Notebook: a 92-residue minibinder against Phage Tail Protein X from Vibrio

Target, Phage Tail Protein X from Vibrio (possibly one domain of it): MKQAALVGETVSDFLYRIFERDDDDIERDFYALNPSHHSPYLEAGIEYEVPTPKQIEVKEEISEVSRWA

Starting minibinder design: SESYIEIIARKFKGKSAEEIVRLMLSEENVGLVKNFLREMKKKHGTKSKMLTAIYDLLKALISPEDAFNIYLAMREAYPILKEREKARLANQ

Backbone model:
Amino acid sequence: MKQAALVGETVSDFLYRIFERDDDDIERDFYALNPSHHSPYLEAGIEYEVPTPKQIEVKEEISEVSRWA
Amino acid sequence: SESYIEIIARKFKGKSAEEIVRLMLSEENVGLVKNFLREMKKKHGTKSKMLTAIYDLLKALISPEDAFNIYLAMREAYPILKEREKARLANQ
Repeated sequence: MKQAALVGETVSDFLYRIFERDDDDIERDFYALNPSHHSPYLEAGIEYEVPTPKQIEVKEEISEVSRWA
Repeated sequence: SESYIEIIARKFKGKSAEEIVRLMLSEENVGLVKNFLREMKKKHGTKSKMLTAIYDLLKALISPEDAFNIYLAMREAYPILKEREKARLANQ
């Protein structure tokens, strides 16, 4: 399945618009499906292969704190 | 002396994303990478904005292809480092 990118979208913006989330697994799948695409930026109006969300289960995590020492 | 982004560029340019991931997670480099990512996360707020900013900085400093390989490697390494830190805190 393909969808066109909008003006100024990154891969993250594009996936968030389609799925309302931006999981690391979904982004990895994007690059695997679009192997000739070597940038975090998309071209407006160009169609890209869209990952299938079947491998991502809905899971609520109440709190996730990213701390680095 | 060198800034973090200059060190990152020098250590990882010219390498495949797979090799860069292994090097970033190695004992030699893991401290450098964690410190760099912490500083970049403070500046950019979200993971996505941070990683995109890293790509932009590296593209300007070295090359688009090297920048993309380092970007992919950091994209892969970041959740691994985050999960290691979460596990470390859970064991305290």

None of the proteins described here was made or tested; structures and binding effects alike are computed predictions.

Step 1. Asn35→Val + Tyr78→Met was applied to the starting design. Asn35 is in the binder's helix 3 and Tyr78 in its helix 5, and neither had a lasting contact with the target. Predicted affinity was essentially unchanged, so the starting design remained the running best. Val35 and Met78 made no lasting contact either. The modelled pose moved somewhat, but with both positions off the interface, the likely reason for the flat result is that neither side chain had much to gain or lose.

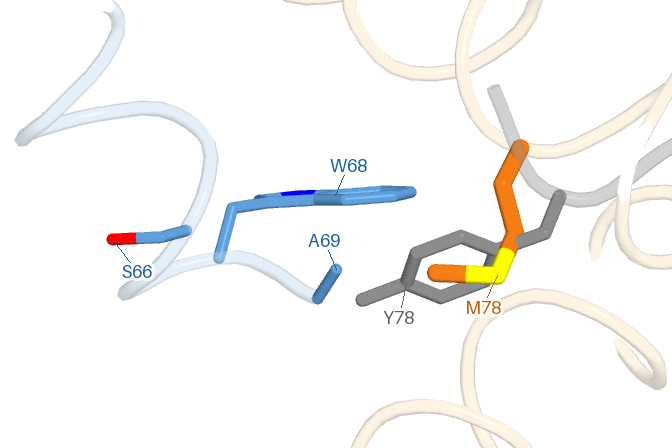
Close-up of Tyr78→Met, with the old side chain in gray, the new one in orange and target residues Ser66, Trp68 and Ala69 in blue. Each close-up shows one of several predicted models, with close polar atoms joined by dashes; a bond that most other predictions lack is treated as absent in the text.

Step 2. Thr52→Val changed a residue in the binder's helix 4 that packed against Tyr41 of the target. The substitution was predicted to improve binding, and it was carried into the running best. Val52 packed against the target's Thr10 and Pro40 as well as Tyr41, in a slightly shifted pose. Valine is close to threonine in size but lacks the hydroxyl, so a plausible reason is that a fully nonpolar side chain suits the proline and tyrosine surface better.

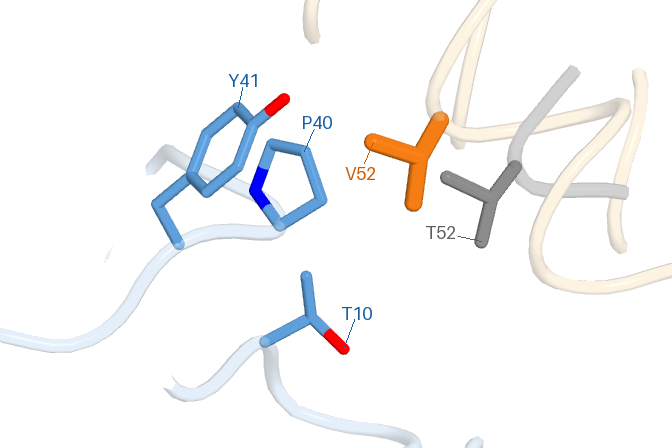
Close-up of Thr52→Val beside target residues Thr10, Pro40 and Tyr41.

Step 3. Phe68→Leu + Glu76→Asp altered two residues of helix 5. In the running best, Phe68 packed against the target's Tyr31, His38 and Ser39, while Glu76 formed a salt bridge with the target's Arg28. Together the substitutions were predicted to diminish binding greatly, and the running best stood. The model gave no trustworthy placement for this variant, so its contacts cannot be read. Leucine loses the aromatic ring and aspartate is a shorter acid; either change could have contributed, and this step cannot separate them.

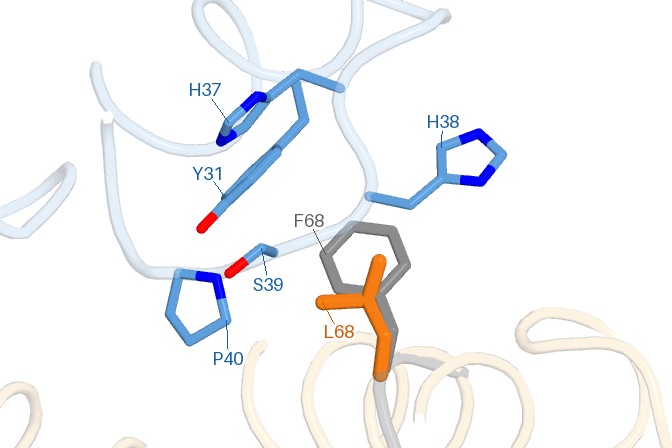
Close-up of Phe68→Leu, the variant laid onto the earlier design's pose, with target residues Tyr31, His37, His38, Ser39 and Pro40.

Step 4. Arg75→Asn replaced a helix 5 residue that packed against the target's Glu27 and formed a salt bridge with it. Predicted affinity decreased, and the running best was kept. Asn75 made only slight contact with Glu27 and Tyr31, the pose shifted, and the binder's Glu76 lost its salt bridge with the target's Arg28. Asparagine is shorter and uncharged, so it probably could not replace arginine's attraction to the acidic Glu27.

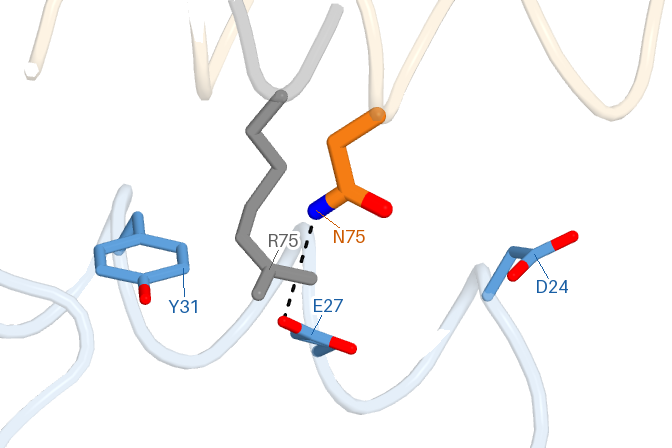
Close-up of Arg75→Asn near target residues Asp24, Glu27 and Tyr31.

Step 5. Tyr71→Phe removed a hydroxyl from a helix 5 residue that packed against the target's Tyr31 and Pro40 and hydrogen-bonded to Tyr31. The predicted effect on binding was negligible, and the running best did not change. Phe71 kept the packing on both target residues but not the hydrogen bond. The aromatic ring is likely to matter more here than the hydroxyl.

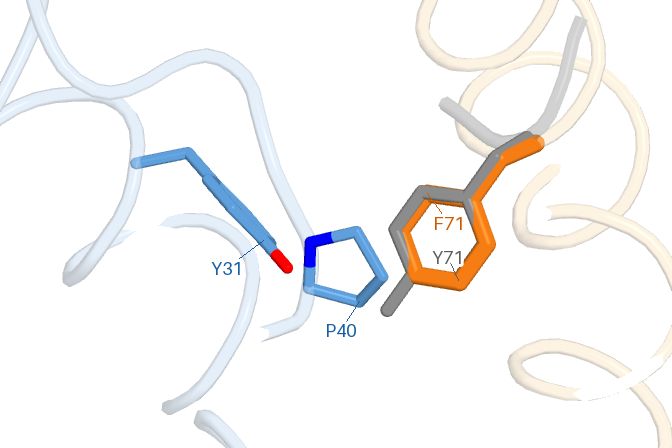
Close-up of Tyr71→Phe with target residues Tyr31 and Pro40.

Step 6. Pro79→Ile changed a residue near the end of helix 5 that had only a marginal contact with the target's Asp24. Binding was predicted to improve, and the variant, now carrying Val52 and Ile79, became the running best. Ile79 packed against Asp24, and the side chain of the binder's Arg75 gained a hydrogen bond to Asp24's backbone, although Arg75 also came close to the like-charged Arg28 of the target. The larger nonpolar side chain probably helps by filling space that proline left poorly covered.

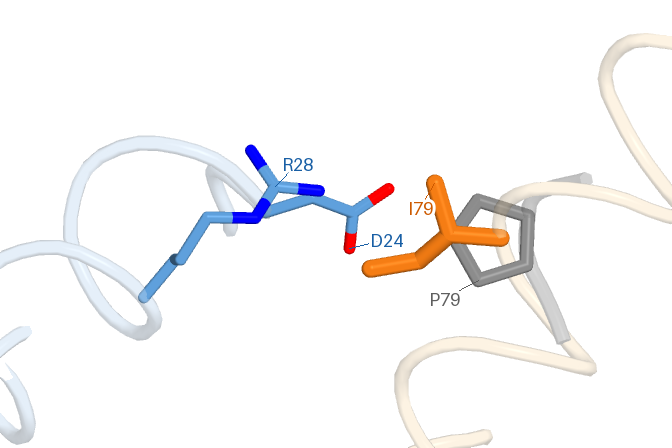
Close-up of Pro79→Ile, the old binder laid onto the new pose, with target residues Asp24 and Arg28.

Step 7. Lys34→Arg exchanged one positively charged residue for another in helix 3, at a position without a lasting target contact. No meaningful change in binding was predicted, and the running best stayed in place. Arg34 found no lasting contact either, which fits a conservative change away from the interface.

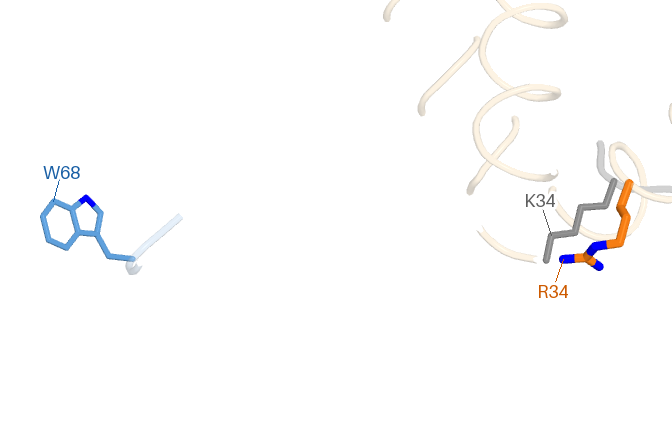
Close-up of Lys34→Arg with target residue Trp68.

Step 8. Phe68→Ile tested position 68 alone, where phenylalanine packed against the target's Tyr31, His38 and Ser39. The substitution was predicted to impair binding severely, and it was not kept. Again the model offered no placement reliable enough to read contacts from. Isoleucine is nonpolar but not aromatic, so greasiness alone does not appear to satisfy this site; the flat ring of phenylalanine is probably what counts.

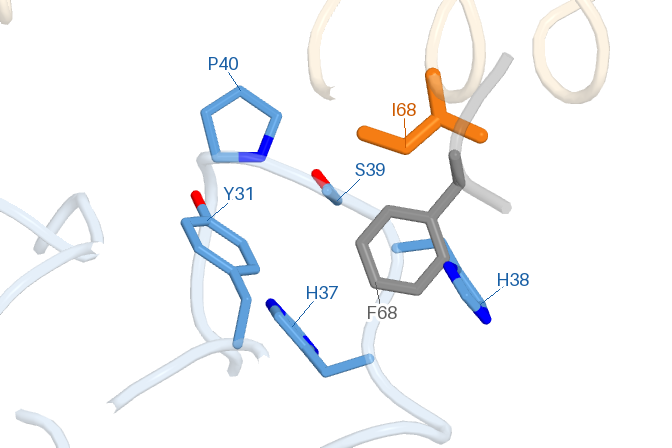
Close-up of Phe68→Ile with target residues Tyr31, His37, His38, Ser39 and Pro40.

Step 9. Ile79→Asn revisited position 79, where isoleucine packed against the target's Asp24. Predicted affinity decreased, leaving the running best as it was. Asn79 still packed against Asp24 and even added a hydrogen bond to it. Elsewhere, however, the binder's Tyr71 lost a hydrogen bond to the target's Glu27, and Arg75 exchanged its packing on Glu27 and its hydrogen bond to Asp24's backbone for packing on Tyr31. The polar side chain's new bond apparently did not make up for the loss of isoleucine's nonpolar bulk and of these neighboring contacts.

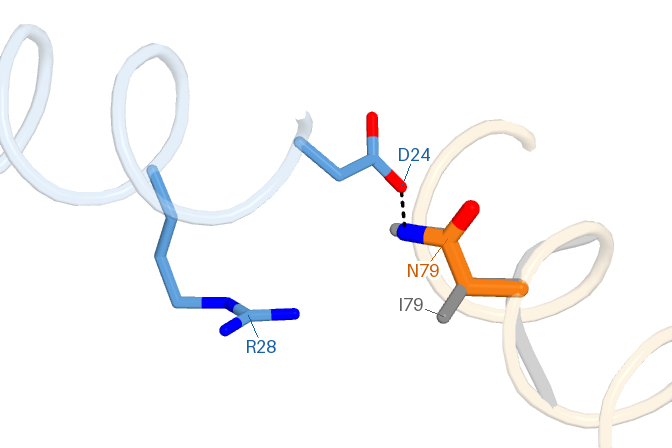
Close-up of Ile79→Asn, the old binder laid onto the new pose, with target residues Asp24 and Arg28.

Step 10. Leu81→Met swapped two nonpolar side chains in helix 5, at a position with no lasting target contact. Predicted binding held level, and the running best was retained. Met81 also made no lasting contact, so a similar side chain away from the interface had little to alter.

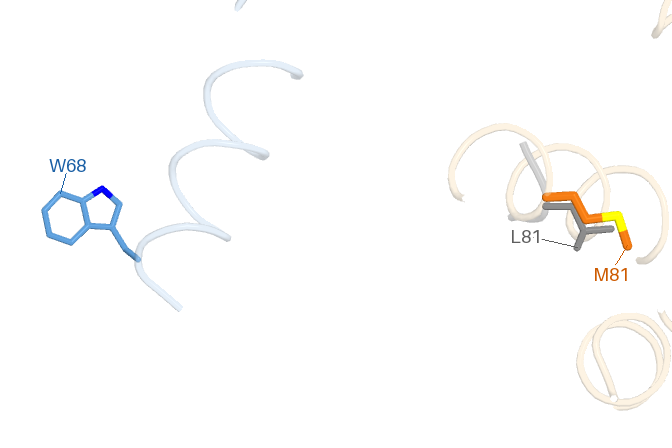
Close-up of Leu81→Met with target residue Trp68.

Step 11. Phe68→Asn put a polar amide in place of the ring that packed against the target's Tyr31, His38 and Ser39. Binding was predicted to diminish greatly, and the substitution was dropped. Asn68 kept only the packing on His38, and the pose shifted. Some contacts appeared, including a salt bridge from the binder's Lys47 to the target's Glu27 and packing of the binder's Leu37 on the target's Trp68, while Tyr71 and Arg75 lost hydrogen bonds to Glu27 and to Asp24's backbone. These gains evidently did not compensate; a small polar group is likely a poor substitute for an aromatic ring here.

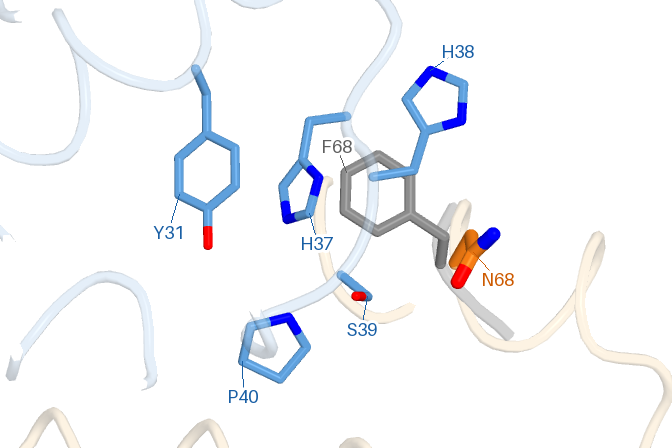
Close-up of Phe68→Asn with target residues Tyr31, His37, His38, Ser39 and Pro40.

Step 12. Lys47→Tyr replaced a helix 4 lysine that formed a salt bridge with the target's Asp24. The substitution was predicted to impair binding, and the running best was left alone. Tyr47 had no lasting target contact, and the binder's Tyr71 lost its hydrogen bond to Glu27. Tyrosine carries no positive charge, so it probably could not answer the acidic Asp24.

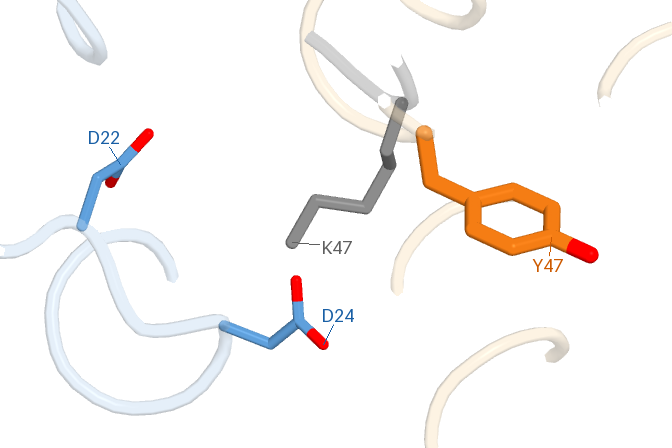
Close-up of Lys47→Tyr with target residues Asp22 and Asp24.

Step 13. Tyr71→Trp enlarged the aromatic side chain at position 71, where tyrosine packed against the target's Tyr31 and Pro40 and hydrogen-bonded to Glu27 and Tyr31. Predicted affinity fell sharply, and the change was not adopted. Trp71 still packed against Tyr31 and Pro40, but without either hydrogen bond, and the binder's Leu72 lost its packing on Tyr31. Since phenylalanine had been tolerated without a hydroxyl in step 5, tryptophan's extra bulk is the likelier problem.

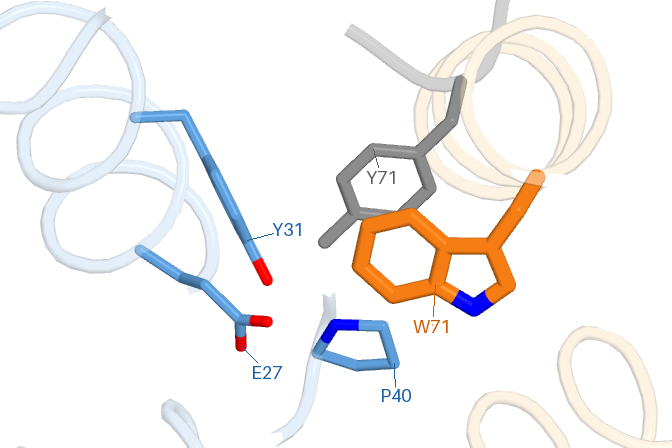
Close-up of Tyr71→Trp with target residues Glu27, Tyr31 and Pro40.

Step 14. Tyr71→Phe + Lys82→Arg changed two helix 5 residues. Tyr71 had the contacts just described, and Lys82 formed a salt bridge with the target's Asp24. The pair was predicted to boost binding and was carried into the running best. Phe71 kept its packing on Tyr31 and Pro40 but lost both hydrogen bonds, while Arg82 preserved the salt bridge with Asp24. The contacts do not explain the gain, and the credit cannot be divided: Tyr71→Phe had been neutral alone in an earlier background, and Lys82→Arg was not tried by itself.

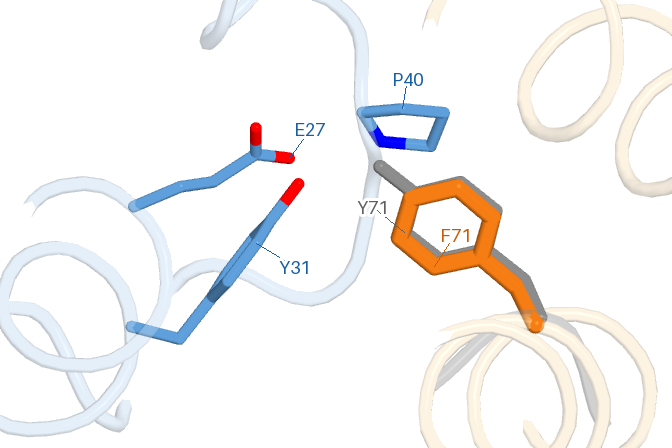
Close-up of Tyr71→Phe with target residues Glu27, Tyr31 and Pro40.

Step 15. Lys41→Leu + Lys86→Glu altered helices 3 and 5 at positions that had no lasting contact with the target. Binding was predicted to be about the same, and the running best remained. Neither Leu41 nor Glu86 gained a lasting contact, so even these changes of charge probably lay too far from the interface to count.

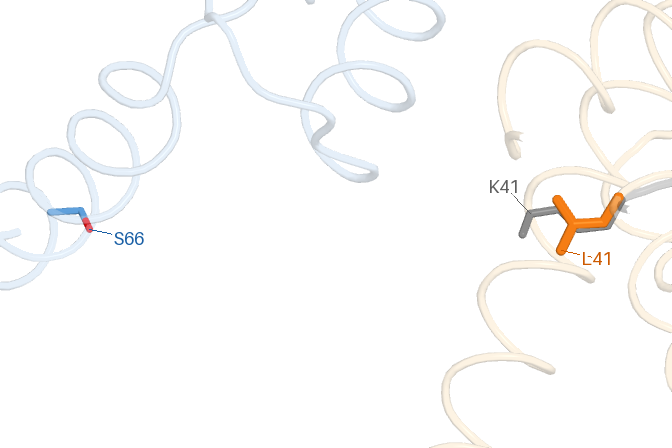
Close-up of Lys41→Leu with target residue Ser66.

Step 16. Lys47→Arg + Glu76→Asp touched two salt bridges, Lys47 with the target's Asp24 and Glu76 with its Arg28. Together they were predicted to impair binding severely, and neither was carried forward. Arg47 formed salt bridges with Asp22, Asp24 and Glu27 and packed on Asp24, whereas Asp76 made only slight contact with Arg28. The shorter acid's lost salt bridge is the visible deficit, but the pair was not separated, so a cost from Arg47 cannot be excluded.

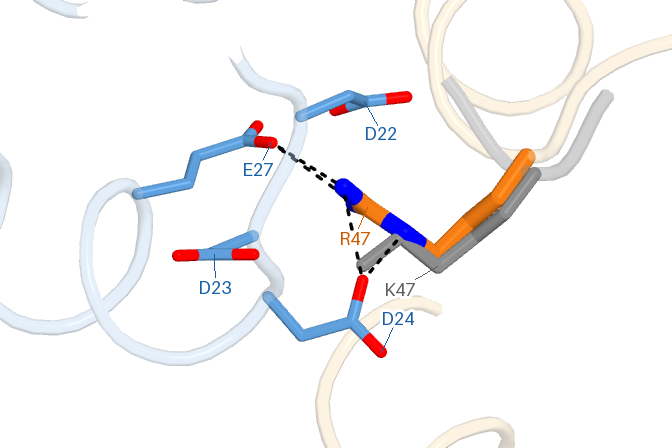
Close-up of Lys47→Arg with target residues Asp22, Asp23, Asp24 and Glu27.

Step 17. Lys41→Leu was made alone in helix 3, where lysine had no lasting target contact. Predicted affinity stayed where it was, and the running best was unchanged. Leu41 made no lasting contact either, consistent with a position outside the interface.

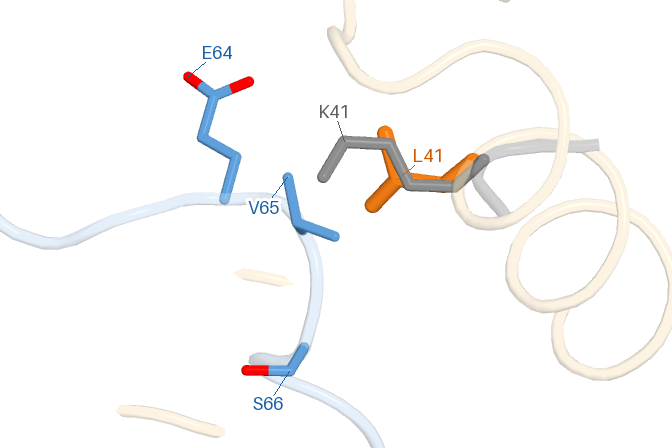
Close-up of Lys41→Leu with target residues Glu64, Val65 and Ser66.

The overall best was therefore the design from step 14, which carries Thr52→Val, Tyr71→Phe, Pro79→Ile and Lys82→Arg. It is predicted to bind far better than the starting design, through an interface modelled with confidence.

Final design: SESYIEIIARKFKGKSAEEIVRLMLSEENVGLVKNFLREMKKKHGTKSKMLVAIYDLLKALISPEDAFNIFLAMREAYIILREREKARLANQ

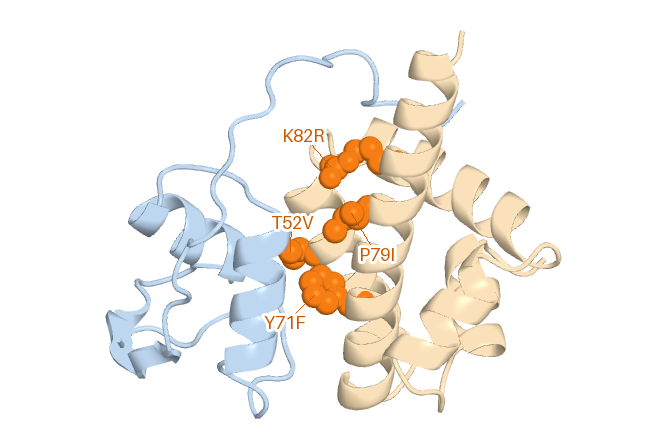
The whole final complex, target in pale blue and binder in pale orange, with the side chains that differ from the start shown as orange spheres.

What this target wants from a binder, as far as the predictions go, is an aromatic and nonpolar face flanked by well-placed charges. Position 68 is the most demanding: phenylalanine packs on the target's Tyr31, His38 and Ser39, and isoleucine and asparagine were each predicted to be far worse. Leucine fared as badly, though only alongside Glu76→Asp. Position 71 favors an aromatic ring of moderate size against Tyr31 and Pro40; phenylalanine and tyrosine serve, but tryptophan appears too large. At position 52, valine is favored over threonine beside Tyr41, and at position 79, isoleucine is favored over both proline and asparagine beside Asp24.

The target's acidic stretch, Asp22 to Asp24 with Glu27, favors positive charge. Arg75 outperformed asparagine, and Lys47 outperformed tyrosine; whether arginine would suit position 47 is unsettled. Arg82 keeps a salt bridge with Asp24, but its advantage over lysine was not isolated. Opposite the target's Arg28, Glu76 is the safer choice, since both variants with aspartate there were predicted to be far worse, each time with a second change. The binder's Ser48, Tyr55, Asp56 and Leu72 also touch the target in the final model, but were never varied.

The predictions favor avoiding nonaromatic residues at 68, excess bulk at 71, and loss of positive charge at 47 or 75. They also suggest that changes away from the interface, such as those at 34, 41 and 81, bring little, and that a new hydrogen bond or salt bridge does not by itself promise a better binder.